# Fitting a helical minibinder to the ATP synthase epsilon chain

How can a small protein cover a greasy surface without burying the charges scattered around it? This site on the ATP synthase epsilon chain from Gammaproteobacteria mixes leucines, valines and a tyrosine with glutamates, lysines and arginines. Nonpolar side chains benefit from being shielded from water, while charged ones need either water or a polar partner.

The target sequence: MSLELTIVSTERSIYKGQVSAVFAVGREGGFEIRPGHSHFLTCIETGHIYYDEVGKKQRQGLFVQGGLLEATPTSVIAVLDTAILTSEIDEEKEKEAILKATAALKHSGKINYSAALSELKESTTKLAILKELMQRRKH

The starting binder, a 67-residue design with two helices: SDDEIKRLLAETREAIGLIEKLLKKVAGDKSELAKAMRSALKRVKKEYEELAEEFKEELEEEEEDDD

Here is the predicted structure of the unmutated complex.
């Protein structure tokens, strides 16, 4: 009766909990995910992600400028670009501070997840295009 | 045409290779971010592999029709 929602950015974990619904904006417009939804993988567009926590009345939301969302019948995972998660003040300054913290962690051998997310998003978009081309061939 | 199918199959196989490279880069990291990235990468890879098989089957059908 619920989804395990995990929201992370390339720099930090943002949310993990049980929800009854997730709303996001995709390439084709807004969509909603509820428990039992079939597998769904898409890029997220600029807008808001909303979610309804189990046992709470008030809908939660966050503003995003991009990322990737994967849903299964029991879970939703959203991986977001860290630039979207900075405050309303100055995104470039927030990115700079995060990069400095990440560079310190790279002294310990940490991976550049911003680049990996970018490549994953491109691959997901290419997959959608190739699937469309295959469908056109069958028709 | 089978030339277009061959090109699409090659693109699909190239994408699988890039995804495998990314999976190696994030292997061993136990953070929640790494787990999320691996989950998504494995899903995308599986969908590319299924698509590559569809293109391969289509190419084999066209080669038979050309005989």
């Amino acid at each position: 009766m619920s989804l395990e929602l995990t929201i992370v950015s390339t720099e930090r974990s943002i949310y993990k909990g049980q929800v009854s619904a997730v709303f996001a904006v995709g390439r084709e417009g807004g969509f909603e995910i509820r428990p039992g939804h079939s597998h769904f993988l898409t890029c997220i567009e600029t807008g808001h992600i909303y979610y309804d926590e189990v046992g709470k009345k008030q809908r939660q939301g966050l503003f995003v400028q991009g990322g990737l969302l994967e849903a299964t019948p029991t879970s939703v995972i959203a991986v977001l670009d860290t630039a979207i998660l900075t405050s309303e003040i100055d995104e470039e300054k927030e990115k700079e501070a995060i990069l400095k913290a990440t560079a310190a962690l790279k002294h310990s051998g940490k991976i550049n997840y911003s680049a990996a997310l970018s490549e994953l998003k491109e691959s997901t978009t290419k997959l959608a295009i190739l699937k469309e081309l295959m469908q056109r061939r069958k028709h | 045409s089978d030339d277009e199918i061959k090109r699409l199959l090659a693109e699909t196989r190239e994408a699988i290779g890039l995804i495998e490279k990314l999976l190696k880069k994030v292997a061993g990291d136990k953070s929640e971010l790494a787990k999320a990235m691996r989950s998504a990468l494995k899903r995308v890879k599986k969908e590319y592999e299924e698509l590559a098989e569809e293109f391969k089957e289509e190419l084999e059908e066209e080669e038979e029709d050309d005989d």

All structures and binding effects here are computed predictions, not experimental measurements. Each candidate makes several changes to the parent, the best design so far. Residues belong to the binder unless identified as the target's.

## Candidate 1

How would you characterise predicted binding after Lys25Tyr, Leu33Phe, Ala36Phe and Tyr48His? Greatly impaired, so the parent stays. In the parent, Leu33 rests against target Ser9, Thr10 and Tyr113, while Tyr48 hydrogen-bonds to the target backbone at Ser123 and Leu127. The new phenyl rings may crowd the target's strands, and histidine may not reach that backbone, but there is no reliable structure to check.

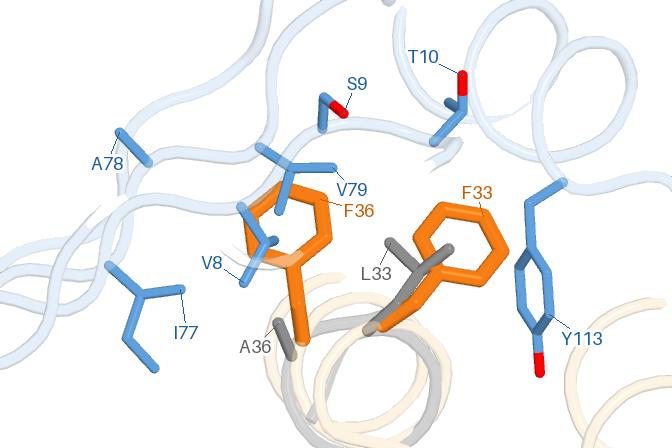
Leu33Phe and Ala36Phe are overlaid on the parent's pose near target Val8, Ile77 and Tyr113, with old side chains gray, new ones orange and target residues blue. Only one of the repeated predictions is pictured each time, with dashes for its possible hydrogen bonds; the text follows the consensus of the predictions, so the two can differ.

## Candidate 2

What is the predicted binding outcome of Leu8Val, Leu22Lys, Asp29Met and Met37Trp? A large reduction, and nothing is kept. The parent's Met37 nestles among target Tyr113, Ala116, Leu117 and Leu120, with Leu22 also against target Ala116. The candidate cannot be placed with confidence. Tryptophan may be too bulky here, and lysine brings charge to the edge of a nonpolar patch.

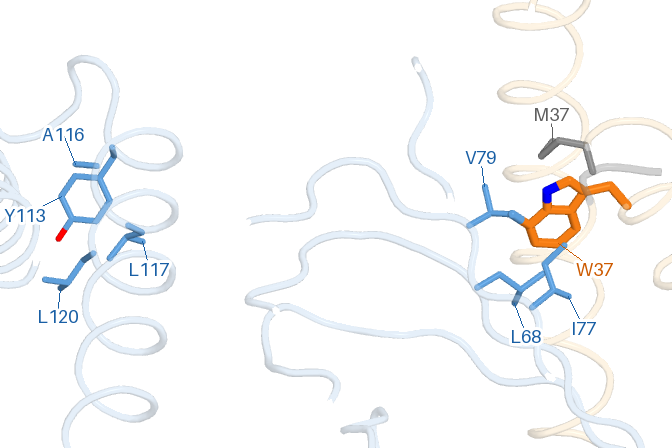
Met37Trp is shown with target Val79, Tyr113, Leu117 and Leu120.

## Candidate 3

Is the candidate with Ala34Gly, Met37Phe and Tyr48Asn predicted to bind more tightly than the parent? No, far less tightly, and it is dropped. Ala34 and Met37 both meet target Tyr113 in the parent, and Tyr48 lies along target Ser123 and Leu127. With both regions altered and no dependable pose, no single change can take the blame.

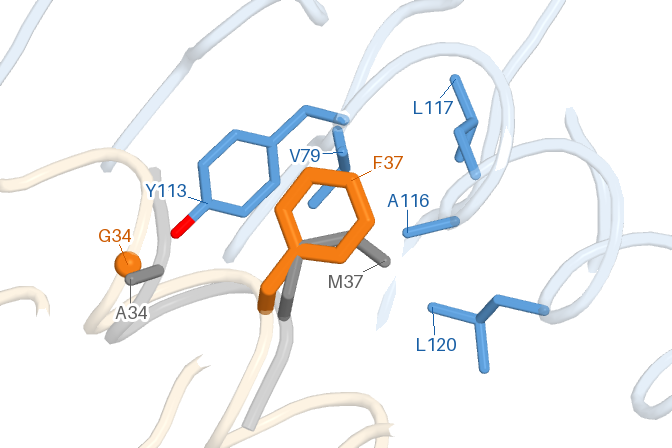
Met37Phe and Ala34Gly appear beside target Tyr113, Ala116 and Leu120.

## Candidate 4

Would you say Thr12Tyr, Val26Leu, Arg43Tyr and Glu58Ala hurt or help predicted binding? They hurt badly, so the parent stands. Its Arg43 hydrogen-bonds to target His39 and lies against target Glu70. Tyrosine removes a positive charge beside that acid, a plausible cost, although the candidate's own contacts are uncertain.

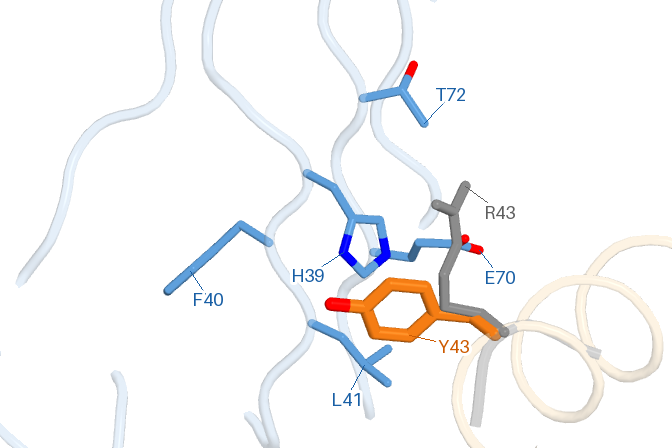
Arg43Tyr is overlaid on the parent's pose near target His39 and Glu70.

## Candidate 5

Up, down or flat: predicted binding after Leu8Ile, Leu18Thr and Ala34Gly? About flat, so the parent remains. Ile8 grazes target Leu130 much as leucine does, and Thr18 begins to brush target Glu119. Gly34 loosens contact with target Tyr113, but Asp29 now packs against that ring, while Met37 slips off target Leu117. These small shifts seem to cancel.

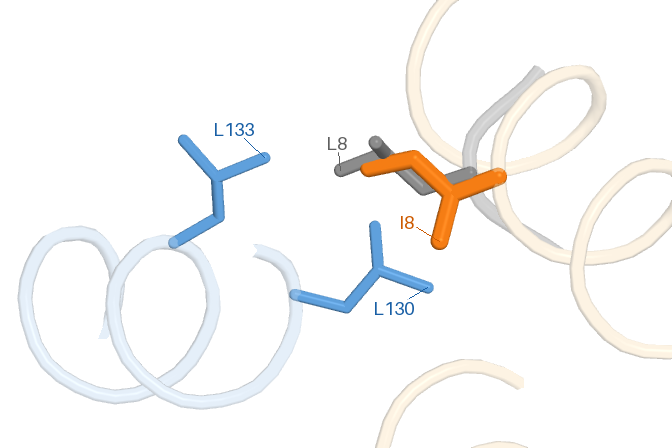
Leu8Ile is shown beside target Leu130 and Leu133.

## Candidate 6

For predicted binding, are Glu11Asp, Ala40Glu and Glu62Gln an upgrade or a downgrade? A steep downgrade, and they are discarded. The parent's Ala40 sits just within reach of target Leu68, Glu70 and Leu120, so glutamate there would probably face both grease and a like charge. Glu62Gln also removes the charge that pairs with target Arg137. No trustworthy pose separates these explanations.

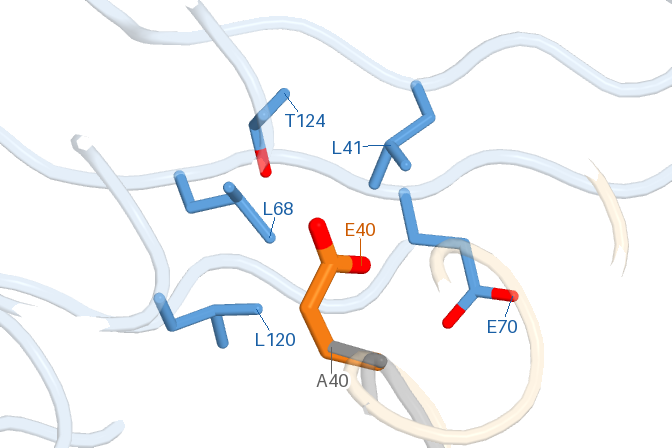
Ala40Glu is overlaid on the parent's pose among target Leu68, Glu70 and Leu120.

## Candidate 7

How would you describe modelled binding after Ile5Met, Val26Ala, Arg43Lys and Glu47Gly? Severely impaired, and the parent is retained. Its Glu47 leans on target Leu127 and forms a salt bridge with target Lys131. Glycine can do neither and tends to destabilise helices, while Ala26 offers target Tyr113 less surface than valine. Either may help explain why no clear complex emerges.

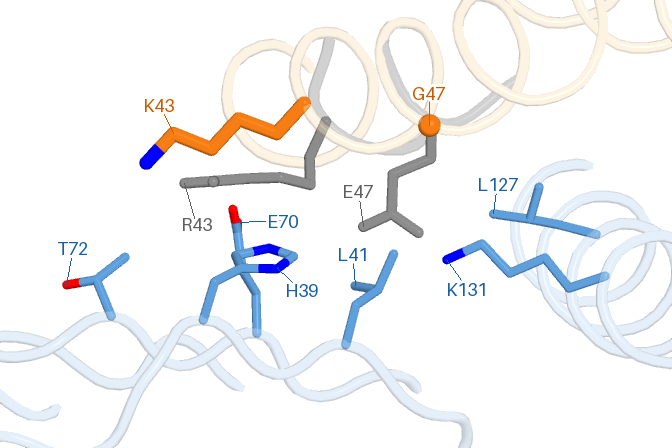
Arg43Lys and Glu47Gly are overlaid on the parent's pose near target His39, Glu70, Leu127 and Lys131.

## Candidate 8

What happens to predicted binding with Leu33Thr, Ala34Met and Met37Tyr? A large reduction, so none is carried forward. The original side chains form a nonpolar cluster around target Tyr113. Shrinking one, enlarging the others and adding hydroxyl groups may spoil that fit, though the new arrangement is unresolved.

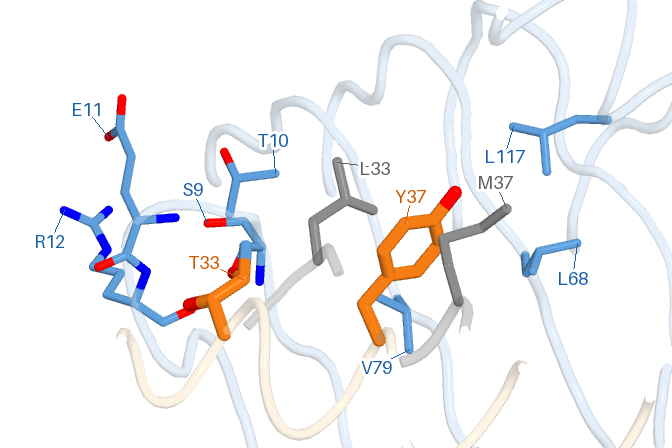
Met37Tyr and Leu33Thr appear with target Ser9, Thr10, Val79 and Leu117.

## Candidate 9

Do Glu11Lys, Val26Pro, Leu41Tyr and Phe55Arg give tighter predicted binding than the parent's? No, far weaker, and the parent stays. Its Val26, Leu41 and Phe55 touch target Tyr113, Leu120 and Met134, respectively. The candidate finds no convincing placement. Proline may distort the first helix, and the added positive charges may repel the target's nearby lysines and arginine.

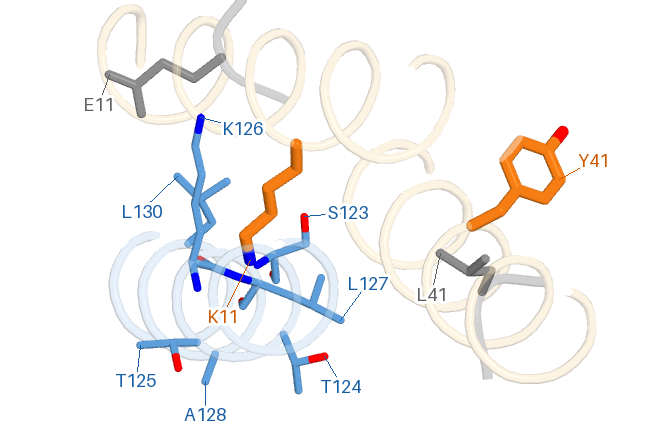
Leu41Tyr and Glu11Lys are overlaid on the parent's pose near target Ser123, Lys126 and Leu127.

## Candidate 10

Do Ala15Gly and Val26Thr hurt or help predicted binding? Neither, to any clear degree, so they are not adopted. Position 15 has no lasting target contact before or after. Threonine, branched like valine, keeps the packing against target Tyr113, suggesting that this spot tolerates a hydroxyl when shape is preserved. Met37 also reaches target Val79, without evident benefit.

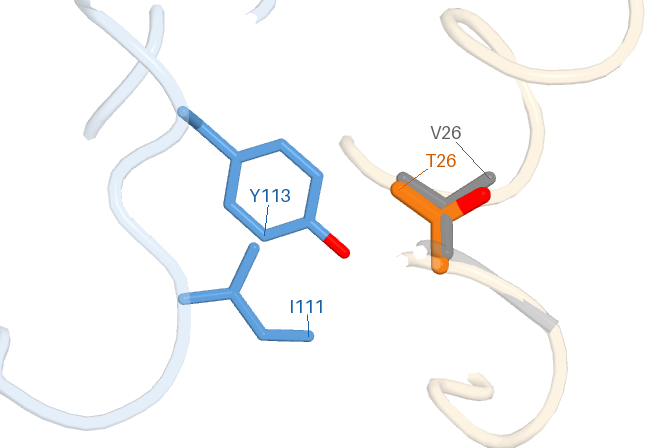
Val26Thr is shown beside target Ile111 and Tyr113.

## Candidate 11

Is the pairing of Val44Tyr and Glu62Trp an upgrade or a downgrade in computed binding? A major downgrade, and it is set aside. The parent's Val44 fits against target Leu41 and Leu120, where tyrosine may lack room. Tryptophan cannot replace Glu62's salt bridge to target Arg137. Without a credible pose, both remain suspects.

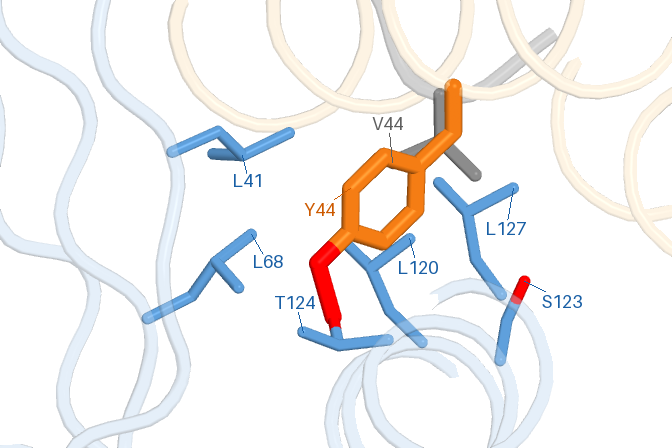
Val44Tyr appears among target Leu41, Leu68, Leu120 and Leu127.

## Candidate 12

How would you characterise expected binding after Glu11Phe, Met37Leu, Tyr48Asn and Phe55Ile? Greatly impaired, leaving the parent in place. Branched leucine may not follow methionine's path between target Tyr113 and Leu120, and asparagine is probably too short to copy Tyr48's bonds to the target backbone. The modelled complex is too uncertain to confirm either idea.

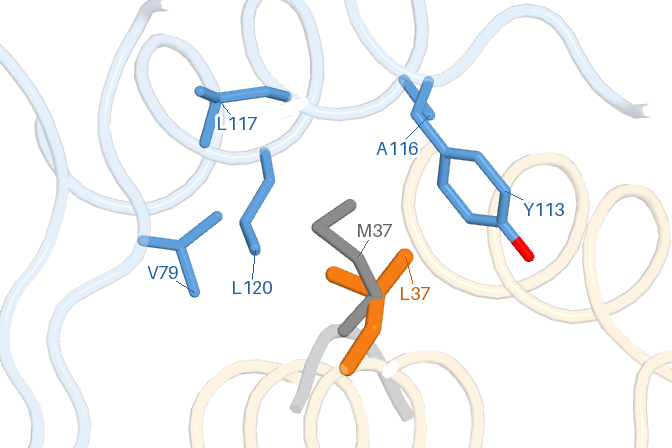
Met37Leu is overlaid on the parent's pose near target Tyr113, Leu117 and Leu120.

## Candidate 13

What is the computed binding outcome of Ile5Leu and Tyr48Asn? A large reduction, and both are dropped. Ile5, which lies against target Arg137, gets a conservative replacement, whereas position 48 loses the ring that covers target Ser123 and Leu127. Losing tyrosine seems the likelier cause, but that change is not isolated and no reliable pose results.

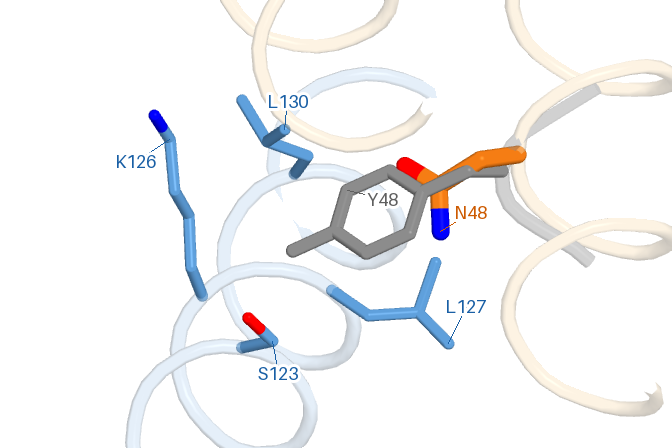
Tyr48Asn is overlaid on the parent's pose beside target Ser123 and Leu127.

## Candidate 14

Is a binder with Leu22Ile, Ser39Pro and Tyr48Pro expected to hold the target more tightly? No, far less tightly, so the parent continues. Its Ser39 hydrogen-bonds to target Glu70, and its Tyr48 to the target backbone. Proline can donate neither bond, and two prolines may well break the second helix. That could mask any effect of Ile22 near target Ala116, and the candidate's placement is unclear.

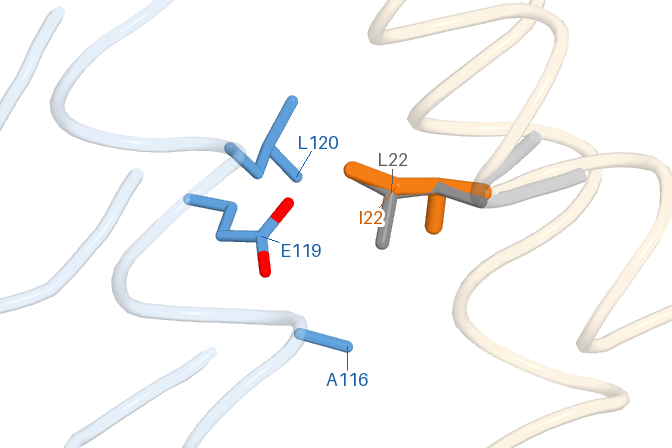
Leu22Ile is overlaid on the parent's pose near target Ala116, Glu119 and Leu120.

## Candidate 15

Would you say Leu8Lys, Leu33Phe, Tyr48Arg and Glu62Pro hurt or help modelled binding? They hurt greatly, and none is kept. Positions 8 and 48 lie near target Leu130 and Leu127, respectively, probably poor neighbours for new charges. Proline also forfeits Glu62's salt bridge to target Arg137. With no settled structure, the part played by Phe33 is unknown.

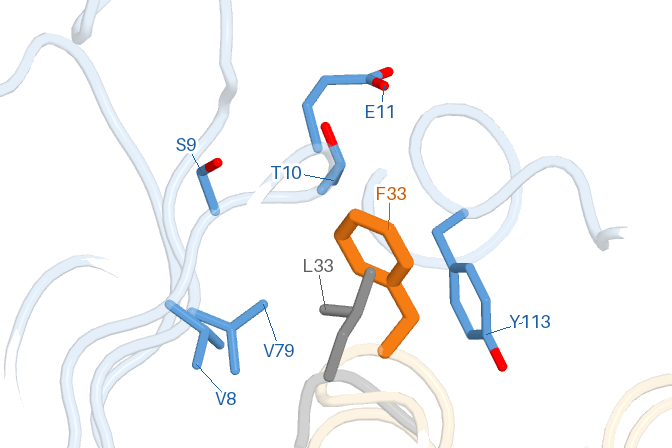
Leu33Phe is overlaid on the parent's pose near target Ser9, Thr10 and Tyr113.

## Candidate 16

Up, down or flat: predicted binding after Ala36Val, Ala40Leu and Phe55Asp? Up, and this candidate becomes the parent. Where the alanines only skim the target's strands, Val36 packs against target Val8, Ile77 and Val79, and Leu40 against target Leu68 and Val79. The larger aliphatic groups appear to fill spare room. Asp55 trades phenylalanine's contact with target Met134 for a salt bridge to target Arg137, which Asp2 now also pairs with.

Some packing is lost, including that of binder Leu41 against target Leu120. The net gain belongs to the changes as a group.

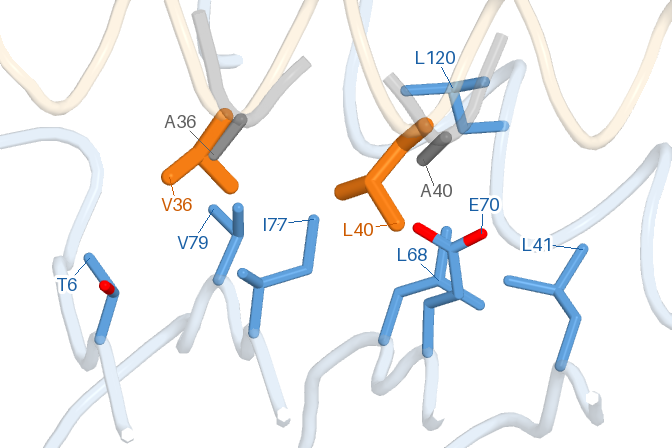
Ala36Val and Ala40Leu are shown with target Leu68, Ile77 and Val79.

## Candidate 17

For predicted binding, are Leu8Thr, Met37Leu, Leu41Phe and Tyr48Ser an upgrade or a downgrade? A large downgrade, so the new parent stays. In it, Leu8 packs against target Lys126, Ile129 and Leu130, and Met37 spans from target Val79 to Tyr113. Threonine and leucine may fit these places poorly. Leu41 and Tyr48 now only graze the target, so their contacts explain little, and the candidate has no dependable pose.

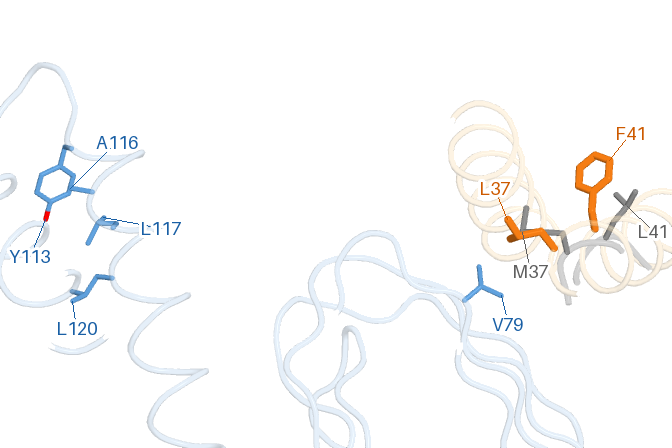
Met37Leu and Leu41Phe appear with target Val79, Tyr113 and Leu120.

## Candidate 18

How would you characterise predicted binding after Thr12Ile, Ala15Gly, Val26Thr and Met37Phe? Improved, and all four are carried forward. Ile12 keeps target Leu127 and adds target Lys126, Thr26 keeps target Tyr113 and adds target Ile111, and Gly15 stays marginal. Phe37 has the same nonpolar neighbours as methionine and may fill the space more rigidly. Asp29 loses its hydrogen bond to target Tyr113.

Ala15Gly and Val26Thr are neutral together in candidate 10, which points toward Ile12 or Phe37, although the parent differs. Met37Phe also occurs in candidate 3, so a poor combination need not condemn each of its members.

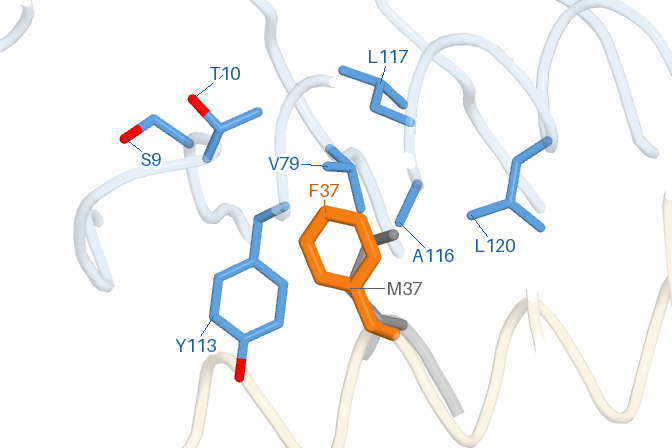
Met37Phe is shown among target Val79, Tyr113, Ala116, Leu117 and Leu120.

## Candidate 19

What is the predicted binding outcome of Leu18Thr and Ser39Thr? An improvement, and both are kept. Thr18 rests against target Glu119 as leucine does. Thr39 packs against target Ile77, which serine only brushes, and Leu40 gains contact with target Glu70. The extra methyl group at position 39 is a plausible cause, but neither change is tested alone.

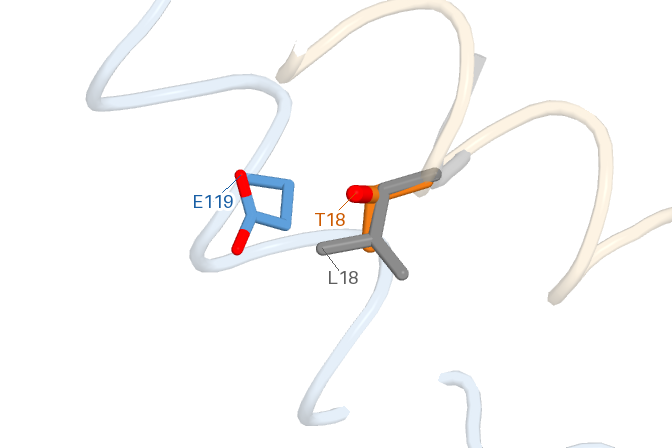
Leu18Thr is shown beside target Glu119.

## The resulting design

Candidate 19 is the best design overall, with far better predicted binding than the start and a confidently modelled interface. It carries Thr12Ile, Ala15Gly, Leu18Thr, Val26Thr, Ala36Val, Met37Phe, Ser39Thr, Ala40Leu and Phe55Asp.

Its sequence: SDDEIKRLLAEIREGIGTIEKLLKKTAGDKSELAKVFRTLLKRVKKEYEELAEEDKEELEEEEEDDD

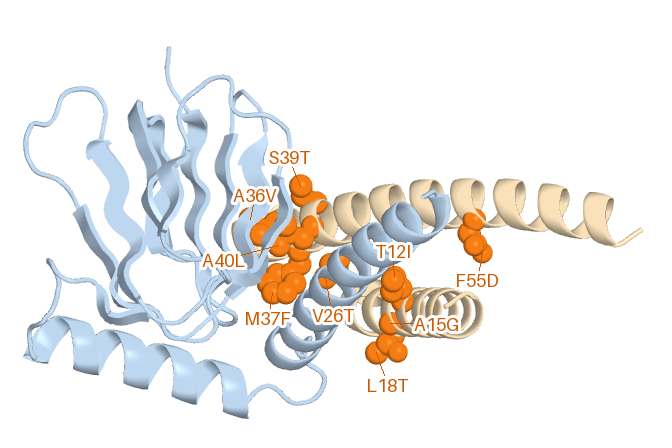
The whole final complex shows the target in pale blue, the binder in pale orange and the side chains that differ from the start as orange spheres.

## What this target wants

The predictions favor a closely fitted, largely nonpolar face on the binder's second helix. Leu33 and Phe37 meet target Tyr113, while medium-sized, branched side chains at 36, 39 and 40 cover the target's strands around Val8, Leu68, Ile77 and Val79. On the first helix, aliphatic Ile5, Leu8 and Ile12 follow the target helix from Lys126 to Arg137, and position 26 suits valine or threonine.

Around this core, they favor complementary charges: Glu32 for target Lys16, Glu11 for target Lys126, Glu47 for target Lys131, Glu54 for target Lys138, and acids at 2, 55 and 58 for target Arg137.

The warnings are less certain, because the changes always come in groups. The predictions argue against prolines within the helices, new charges beside nonpolar patches, and large rings at 41 or 44. At 37, tryptophan, tyrosine and leucine appear only in much poorer candidates. The same holds for every replacement of Tyr48, so keeping it is prudent, even though the final contacts do not explain why.